Maturing a Nanobody Against Staphostatin B, One Trial at a Time

The target was staphostatin B from Staphylococcus, a small protein that inhibits the bacterium's own cysteine protease, staphopain B. The binder was a nanobody, a single antibody domain that meets its target mainly through three loops, CDR1, CDR2 and CDR3. Both chains are numbered sequentially from their first residue.

Target sequence: MDKININVKYLESLSKAEEELLNHFKGEWISQDDSLSVNIRILFAEPSDLEDIYDIKTISTTDNELTLSQTSTQDFVVCLKKKDLQHISYEVMDIEGIGSSKPYLLEKG

Starting nanobody: EVQLVESGGGLVQAGGSLRLSCVASGIDIDDAFMAWYRQPPGNERDWVATIIDGYTKYADSVKGRFTVSRDNAKNTLYLQMNSLEPEDTATYYCWDPPRNIWGQGTLVTVSS

Backbone model:
Amino acid sequence: MDKININVKYLESLSKAEEELLNHFKGEWISQDDSLSVNIRILFAEPSDLEDIYDIKTISTTDNELTLSQTSTQDFVVCLKKKDLQHISYEVMDIEGIGSSKPYLLEKG
Amino acid sequence: EVQLVESGGGLVQAGGSLRLSCVASGIDIDDAFMAWYRQPPGNERDWVATIIDGYTKYADSVKGRFTVSRDNAKNTLYLQMNSLEPEDTATYYCWDPPRNIWGQGTLVTVSS
């Protein structure tokens, strides 16, 4: 099983609805074939030595979607979508939106 | 377990060519979303090229000189580098963005 950690920097400007959507993504999410585990955390303070830190690029409560970017790989974004209470989709796409990975359907672990 | 191993780096004179290989294990490279990055000495990693499904994309600095391809039978991604310049000197990495897996890198040095 490959394991990904995503540490999302908190934004104080989020609306209550946006915060609820962000909070939905928190925790461990596992692909149906158990090949991938994605663990999502929210950081409220500036960490000095953590890796895998992501900034929120977009958040849409209408589309139930969160996109994240990372400084070291700014040419790519992570796209998370809420599917239901126990499922999200996870994919990676280039910054211009021309190509994307095949989405993973992840279940709450 | 998923692993990526780059090879083919070395010393080459300006104007020369090299082909880099990235051998994948534990994943099927057939339709994989893969990228090449490079890290010049003392600098951050820079994006070089992306390959996904049926198309490729290149950084402006390498467009027309570098070509990404894959050999599905060998589960290998290639970076063909032509018309090399001293500014191309870097450690080159292949990357699997969806699984966030990097190779160990292969050093390319282009002498003037």
């Amino acid at each position: 099983m490959d394991k990904i950690n995503i540490n999302v920097k908190y934004l104080e400007s989020l609306s209550k609805a946006e915060e609820e959507l962000l909070n939905h993504f928190k925790g461990e999410w596992i692909s149906q074939d158990d090949s991938l585990s994605v663990n999502i955390r929210i950081l409220f303070a500036e960490p000095s030595d953590l890796e895998d830190i992501y900034d929120i690029k977009t958040i849409s409560t209408t589309d139930n979607e969160l996109t994240l970017s990372q400084t070291s790989t700014q040419d790519f974004v992570v796209c998370l979508k809420k599917k239901d209470l126990q499922h999200i989709s996870y994919e990676v796409m280039d910054i211009e939106g021309i190509g994307s990975s095949k989405p993973y359907l992840l279940e709450k672990g | 377990e998923v692993q990526l191993v780059e090879s083919g780096g070395g010393l080459v004179q300006a104007g020369g060519s090299l082909r880099l290989s990235c051998v994948a294990s534990g994943i099927d490279i057939d339709d994989a979303f893969m990228a090449w990055y490079r890290q010049p000495p003392g600098n951050e990693r820079d994006w070089v090229a992306t390959i996904i499904d049926g198309y490729t994309k290149y950084a402006d600095s390498v467009k027309g000189r570098f070509t990404v391809s894959r050999d599905n039978a060998k589960n290998t991604l290639y970076l063909q580098m032509n018309s090399l310049e001293p500014e191309d000197t870097a450690t080159y990495y292949c990357w699997d963005p969806p699984r966030n897996i990097w190779g160990q890198g292969t050093l390319v040095t282009v002498s003037s």

Every structure described here was modelled, and every outcome is a forecast of how binding would change, not a laboratory measurement.

In the starting model, the nanobody sat across a patch of strands and loops centred on the target's Phe76. Binder residues from several regions met that ring: Phe33 and Ala35 in CDR1, Thr50 in CDR2, Trp95 in CDR3, and Tyr37 and Trp47 in the framework. Charged pairs lay towards the edges. The binder's Lys57 in CDR2 formed a salt bridge with the target's Glu96, and its Arg99 in CDR3 formed one with the target's Asp2, with further hydrogen bonds to Ser35 and Tyr104. Pro98, also in CDR3, hydrogen-bonded to the target's Tyr90 through its backbone. Each trial below applied one or two substitutions to the parent sequence, meaning the best design so far, and a substitution was carried forward only if the prediction improved.

Trial 1. The substitutions were Phe33 to Leu in CDR1 and Ile52 to Trp in CDR2. In the starting design, Phe33 lay against the target's Phe76, Val92, Met93, Ser100 and Ser101, while Ile52 touched Gly99 and Ser100. The pair was predicted to be advantageous, and both changes entered the parent sequence. Leu33 kept all of the earlier contacts except Met93. Trp52 now met Ile98 and Gly99, and its side chain hydrogen-bonded to the backbone of Ile98. A plausible reason is that the large aromatic Trp offered both more surface and a polar group, though the trial cannot divide the gain between the two positions.

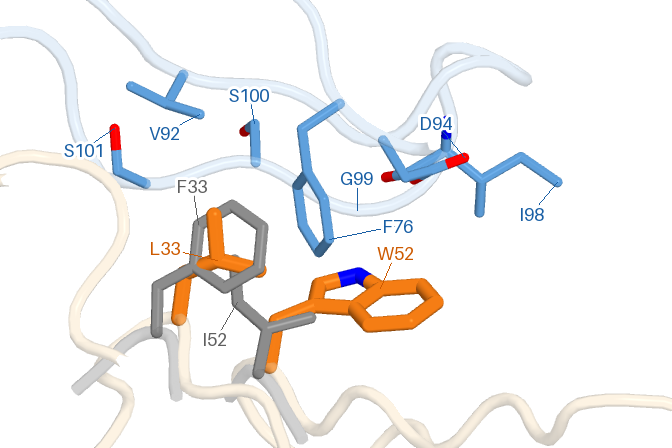
Close-up of Phe33 to Leu and Ile52 to Trp, with the old side chains in gray, the new ones in orange and the target's residues, including Phe76, Val92, Ile98 and Gly99, in blue. The close-ups each come from a single predicted structure, whose polar contacts are dashed; a bond that most other predictions lack is treated as absent in the text.

Trial 2. Lys57 in CDR2 became His, and Arg99 in CDR3 became Met. In the parent sequence, Lys57 held its salt bridge with the target's Glu96. Arg99 held one with Asp2, and also hydrogen-bonded to Ser35 and Tyr104. This design was a far poorer predicted binder, so the parent sequence stood. His57 touched Ile98 instead of pairing with Glu96, and Met99 rested on Asp2 and Leu36 with no polar contact. The likely cause is the loss of two charge pairs with an acidic part of the target, since uncharged Met cannot replace what Arg supplied.

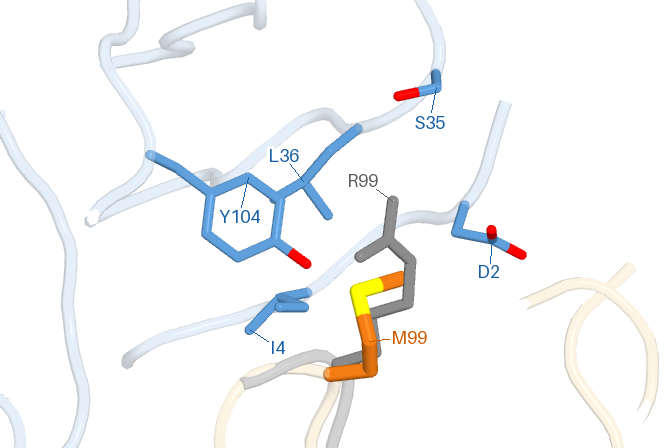
Close-up of Arg99 to Met, near the target's Asp2, Ser35, Leu36 and Tyr104.

Trial 3. Here Leu33 in CDR1 was replaced by Pro and Trp95 in CDR3 by Met. Leu33 had been in contact with the target's Phe76, Val92, Ser100 and Ser101, and Trp95 with Thr73 and Phe76. The modelled interaction got weaker, and neither change was kept. Pro33 reached only Ser101, and Met95 kept Phe76 but lost Thr73. Ala35, Tyr37 and Thr50 also came away from Phe76, although Trp52 moved onto it and onto Val92. The new contacts apparently did not make up for the thinner hydrophobic cover over Phe76, but the share owed to each substitution is unknown.

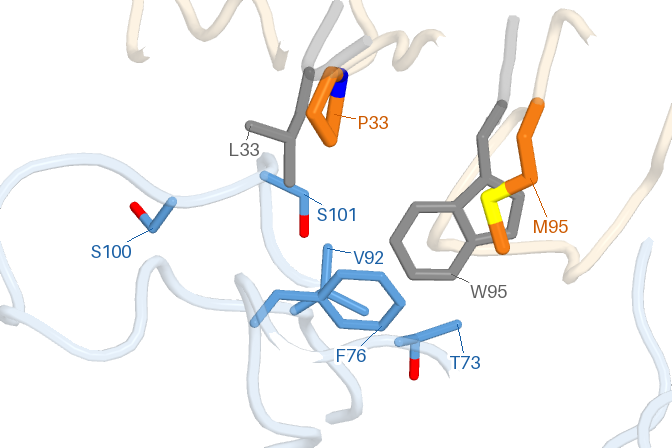
Close-up of Leu33 to Pro and Trp95 to Met, beside the target's Thr73, Phe76, Val92, Ser100 and Ser101.

Trial 4. Leu33 to Tyr was paired with Trp52 to Arg. The parent's Leu33 covered Phe76 and Val92 on the target and touched Ser100 and Ser101; its Trp52 hydrogen-bonded to the backbone of Ile98 and lay on Ile98 and Gly99. In silico, the double change underperformed by a wide margin and was dropped. The model could not place either new side chain reliably, so there are no contacts from which to explain the result. Arg52 did put a charge where an aromatic ring had met Ile98, which may have been unfavourable.

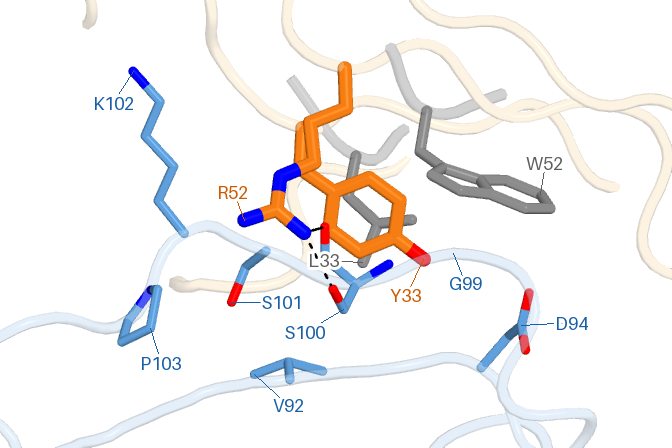
Close-up of Leu33 to Tyr and Trp52 to Arg, near the target's Val92, Asp94, Gly99, Ser100 and Ser101.

Trial 5. Tyr was tried again at position 33, this time with Pro97 to Ile in CDR3. Leu33 had the same four target neighbours as before, and Pro97 touched Phe76 and Val92. The combination was predicted to be strongly damaging, and the parent sequence was retained. Yet Tyr33 kept all of Leu33's contacts, added Met93 and Gly99, and hydrogen-bonded to the backbone of Asp94, while Ile97 still met Phe76 and Val92. Ala35 and Tyr37 lost their hold on Phe76. That loss may have contributed, but the contacts do not account for so large a drop.

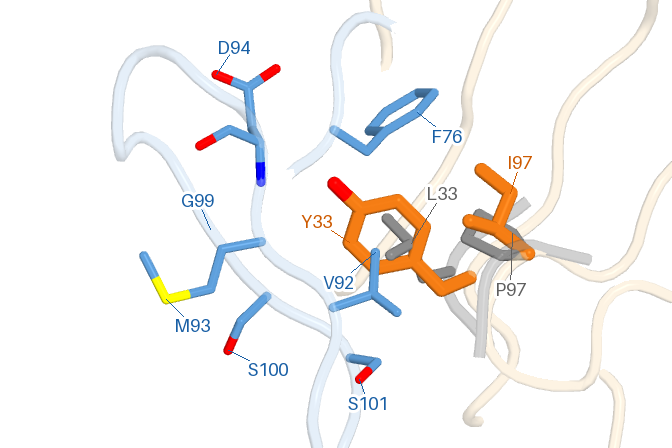
Close-up of Leu33 to Tyr and Pro97 to Ile, around the target's Phe76, Val92, Asp94, Gly99 and Ser100.

Trial 6. The same two loops were altered once more, with Leu33 to Arg and Trp52 to Phe. Leu33 sat against hydrophobic Phe76 and Val92 as well as the two serines, and Trp52 against Ile98 and Gly99. The outcome was a far poorer predicted binder, and the parent sequence was unchanged. Neither new residue could be positioned with confidence. One reasonable inference is that a charged Arg was a poor exchange for Leu beside Phe76 and Val92; how much Phe52 mattered cannot be told.

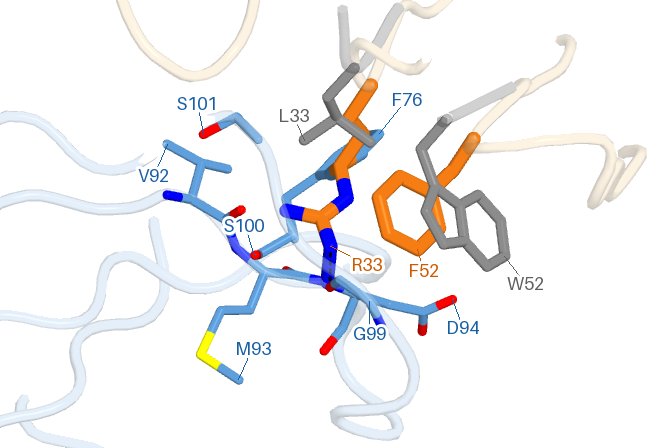
Close-up of Leu33 to Arg and Trp52 to Phe, with the target's Phe76, Val92, Asp94, Gly99 and Ser100 drawn.

Trial 7. This trial changed Asp28 in CDR1 to Thr and Tyr55 in CDR2 to Glu. Neither residue had a lasting contact with the target in the parent sequence. The new design outperformed its parent in silico, and both substitutions were carried forward. Thr28 and Glu55 made no steady contact either, and the one change nearby was that Pro97 no longer touched the target's Phe76. The contacts therefore leave the gain unexplained, and the two substitutions cannot be told apart.

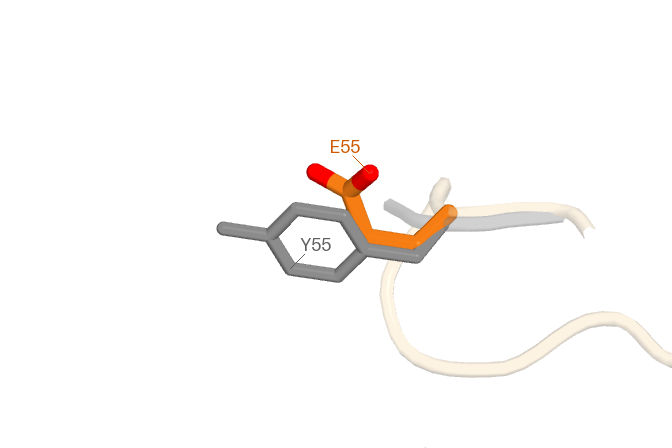
Close-up of Tyr55 to Glu, where no target residue is near enough to be drawn.

Trial 8. A single substitution, Pro98 to Val, was made in CDR3. Pro98 hydrogen-bonded through its backbone to the target's Tyr90 and lay against Ser101 and Tyr104. The change was predicted to be advantageous, and Val98 joined the parent sequence. Val98 preserved the backbone hydrogen bond and the contact with Tyr104, but gave up Ser101. Because nothing else was altered, the gain belongs to this position. Val is a compact hydrophobic residue that suits a neighbour such as Tyr104, but the contact list shows no clear source for the improvement.

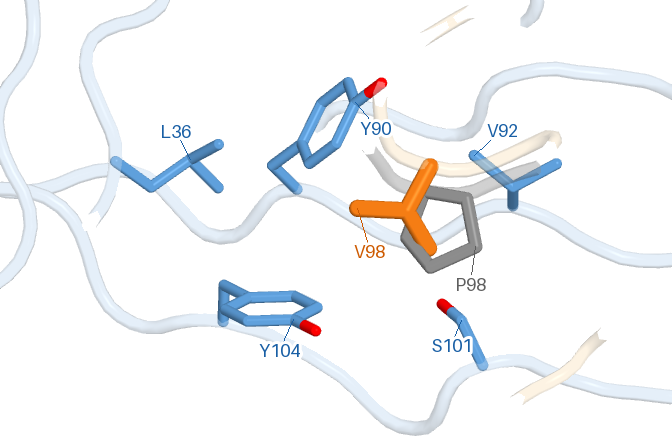
Close-up of Pro98 to Val, near the target's Leu36, Tyr90, Val92, Ser101 and Tyr104.

Trial 9. Two neighbours in CDR3 were exchanged, Val98 to Phe and Arg99 to His. Val98 held Tyr90 through its backbone and touched Tyr104, and Arg99 was bound to the target's Asp2 by a salt bridge. The modelled interaction became much weaker, and the parent sequence stayed in place. No trustworthy placement emerged for Phe98 or His99. Phe is much bulkier than Val, and His is a less dependable positive charge than Arg, so either could have contributed.

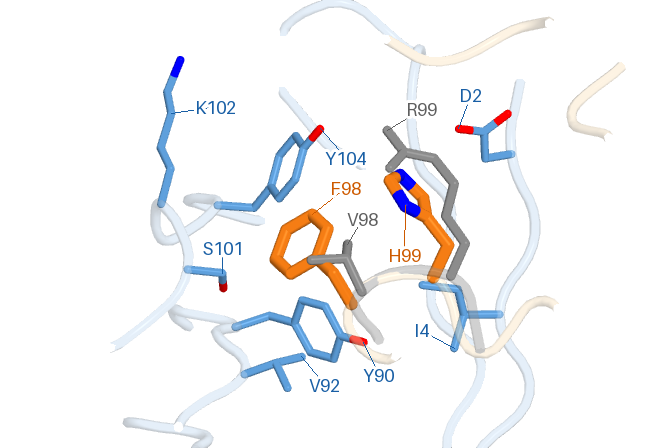
Close-up of Val98 to Phe and Arg99 to His, beside the target's Asp2, Tyr90, Val92, Ser101 and Tyr104.

Trial 10. Thr50 in CDR2 was changed to Val, and Trp95 in CDR3 to Met. Thr50 touched the target's Phe76, while Trp95 spanned Thr73 and Phe76. Together they were predicted to be severely damaging and were not kept. Val50 still met Phe76, but Met95 had no steady contact with the target at all, and Tyr37 and Trp102 both lost Thr73. The likeliest weakness is the missing aromatic surface at position 95, although Val50 was not tested alone.

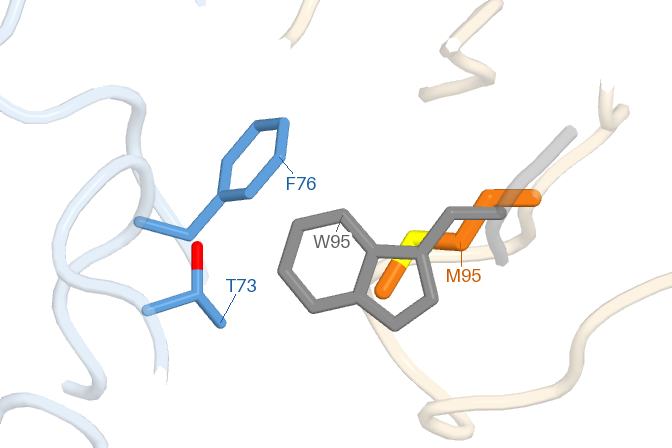
Close-up of Trp95 to Met, by the target's Thr73 and Phe76.

Trial 11. Ile27 in CDR1 became Val, and Arg99 became Gln. Ile27 made only a marginal contact with the target's Asp2, the same residue that Arg99 gripped by a salt bridge. This was another far poorer predicted binder, and the parent sequence was left as it was. Val27 had no steady contact, and Gln99 still lay against Asp2 but without the salt bridge. Gln is polar yet uncharged, so the lost charge pair is the probable cause, particularly as the partner substitution was small and at the margin.

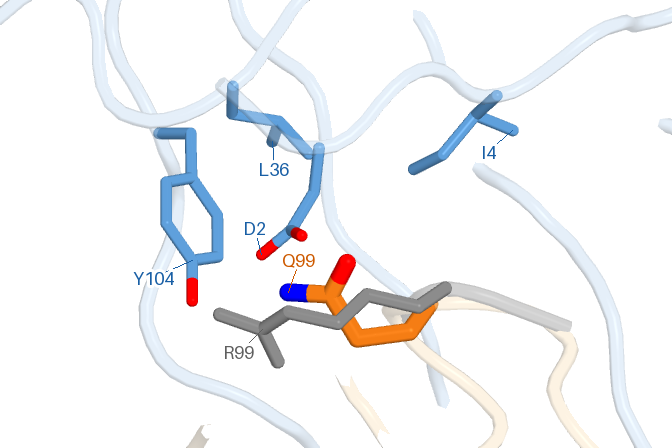
Close-up of Arg99 to Gln, near the target's Asp2, Ile4, Leu36 and Tyr104.

Trial 12. Trp was introduced at two places, replacing Leu33 and Arg99. Leu33 was covering Phe76, Val92, Ser100 and Ser101, and Arg99 was paired with Asp2. The double substitution fell far behind the parent sequence in silico and was discarded. Neither Trp could be placed with confidence. An aromatic ring cannot supply the positive charge that Asp2 had been meeting, which may explain part of the loss, while the effect of Trp33 remains open.

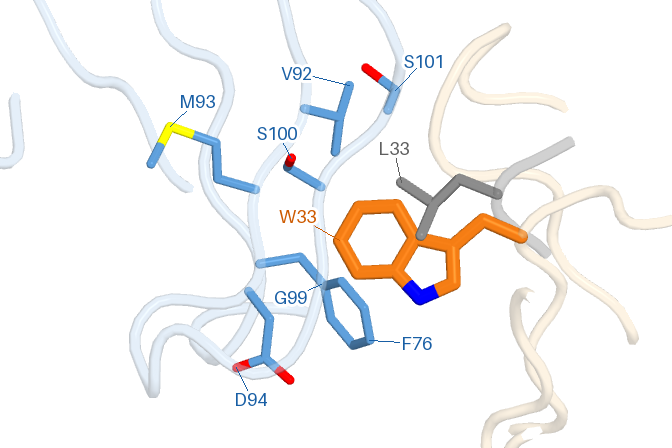
Close-up of Leu33 to Trp, around the target's Phe76, Val92, Asp94, Ser100 and Ser101.

Trial 13. In CDR3, Val98 was replaced by Asp and Arg99 by Ser. The parent's Val98 touched Tyr104 and bonded to Tyr90 through its backbone; Arg99 made the salt bridge with Asp2. The prediction was heavily damaging, with nothing carried forward. The new residues had no reliable modelled position. Still, the pair removed a positive charge and added a negative one close to the target's own acidic Asp2, a change that would be expected to weaken attraction.

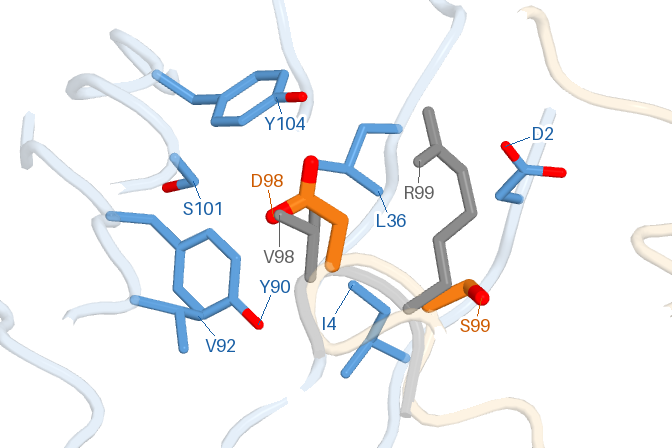
Close-up of Val98 to Asp and Arg99 to Ser, with the variant laid onto the earlier design's pose near the target's Asp2, Tyr90 and Tyr104.

Trial 14. Lys57 to Tyr was combined with Arg99 to Lys. By this stage Lys57 formed salt bridges with both Asp94 and Glu96 on the target, and Arg99 kept its own with Asp2. The result was a much poorer predicted binder, and the parent sequence held. Neither new side chain could be located reliably. Tyr57 lacks the charge that had faced two acids, which may be reason enough. Lys99 kept a positive charge, so either charge alone was not sufficient there or the harm came from position 57.

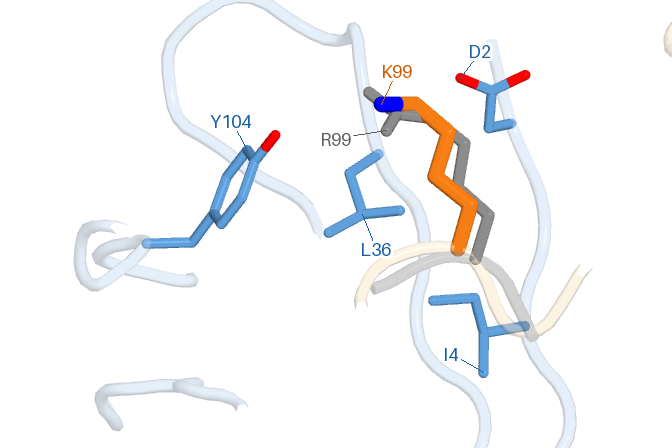
Close-up of Arg99 to Lys, beside the target's Asp2, Ile4, Leu36 and Tyr104.

Trial 15. Two positions returned to their starting residues, with Trp52 to Ile and Val98 to Pro. Trp52 rested on Ile98 and Gly99, and Val98 on Tyr104 with its backbone bond to Tyr90. Predicted binding dropped sharply, and the parent sequence was kept. Ile52 shifted to Gly99 and Ser100, losing Ile98; Pro98 kept the bond to Tyr90 but exchanged Tyr104 for Ser101. The smaller surface of Ile may have mattered. The result agrees with the earlier gains at these positions without showing which reversal cost more.

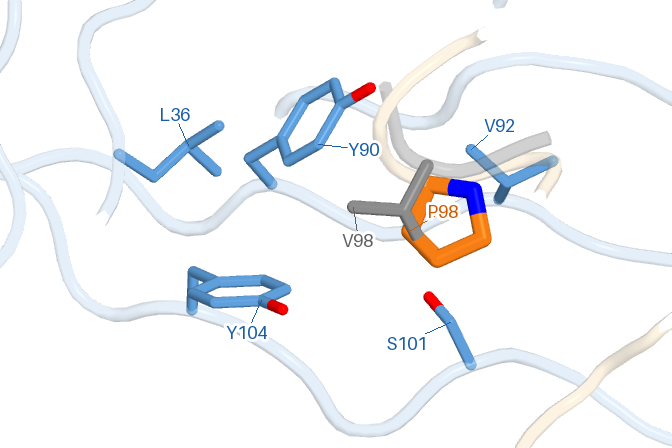
Close-up of Val98 to Pro, near the target's Leu36, Tyr90, Val92, Ser101 and Tyr104.

Trial 16. Leu33 to Tyr was tested alone. Leu33 was still in contact with Phe76, Val92, Ser100 and Ser101. The substitution was predicted to be tolerated, with no clear change either way, so Leu33 remained in the parent sequence. Tyr33 kept those contacts, reached Gly99, and hydrogen-bonded to the backbones of Asp94 and Gly99. These additions brought no predicted gain, perhaps because they were offset by costs that a contact list does not show. The result also suggests that the partner substitutions, Trp52 to Arg and Pro97 to Ile, did much of the harm in trials 4 and 5, though the parent sequence differed then.

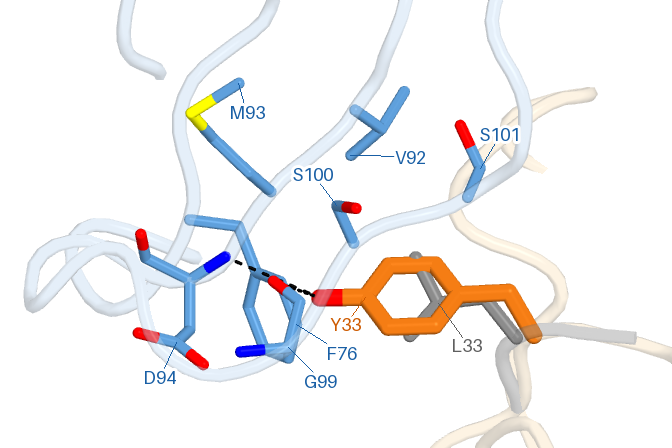
Close-up of Leu33 to Tyr, around the target's Phe76, Val92, Asp94, Gly99, Ser100 and Ser101.

The best design overall was the parent sequence as it stood after trial 8. It carried Thr28, Leu33, Trp52, Glu55 and Val98, and was predicted to bind far better than the starting nanobody.

Final nanobody: EVQLVESGGGLVQAGGSLRLSCVASGITIDDALMAWYRQPPGNERDWVATIWDGETKYADSVKGRFTVSRDNAKNTLYLQMNSLEPEDTATYYCWDPVRNIWGQGTLVTVSS

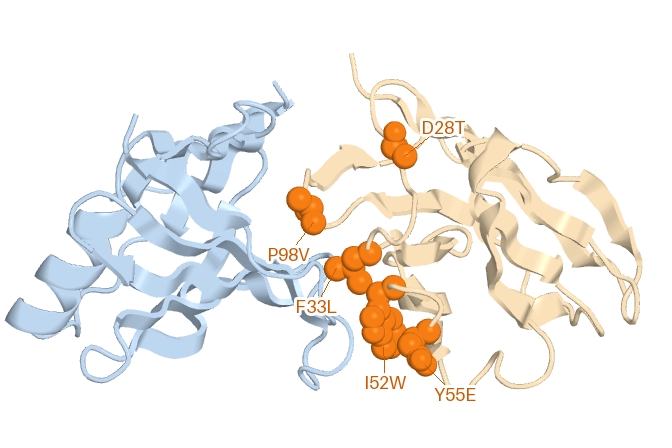
The whole final complex, with the target in pale blue, the binder in pale orange and the side chains that differ from the start as orange spheres.

Taken together, the predictions favor a binder that covers the target's Phe76 with hydrophobic and aromatic side chains and meets its acidic residues with positive charge. At position 33, Leu served well and Tyr alone was equally acceptable, while Pro, Arg and Trp appeared only in weaker pairs. At position 95, Trp is favored: Met lost contact both times it was tried, though always beside another substitution. At position 52, Trp is the best-supported choice for the stretch around Ile98 and Gly99, since every design that replaced it fell well behind, again in pairs.

Position 99 gave the most consistent pattern. Arg paired with the target's Asp2, and Met, His, Gln, Trp, Ser and Lys all came with large predicted losses. Each had a partner substitution, but the Gln trial, with its minor partner, points most directly to Arg itself. Lys57, facing Asp94 and Glu96, also seems worth keeping, although it was never changed without Arg99. At position 98, Val is favored over Pro on the strength of a single-substitution trial, and bulky Phe or acidic Asp looks risky. Thr28 and Glu55 came with a gain that their contacts do not explain, so they are better kept as a pair than turned into a rule. The main things to avoid are giving up positive charge opposite the target's acids and thinning the cover over Phe76; and, as Tyr33 showed, extra modelled contacts do not guarantee a better prediction.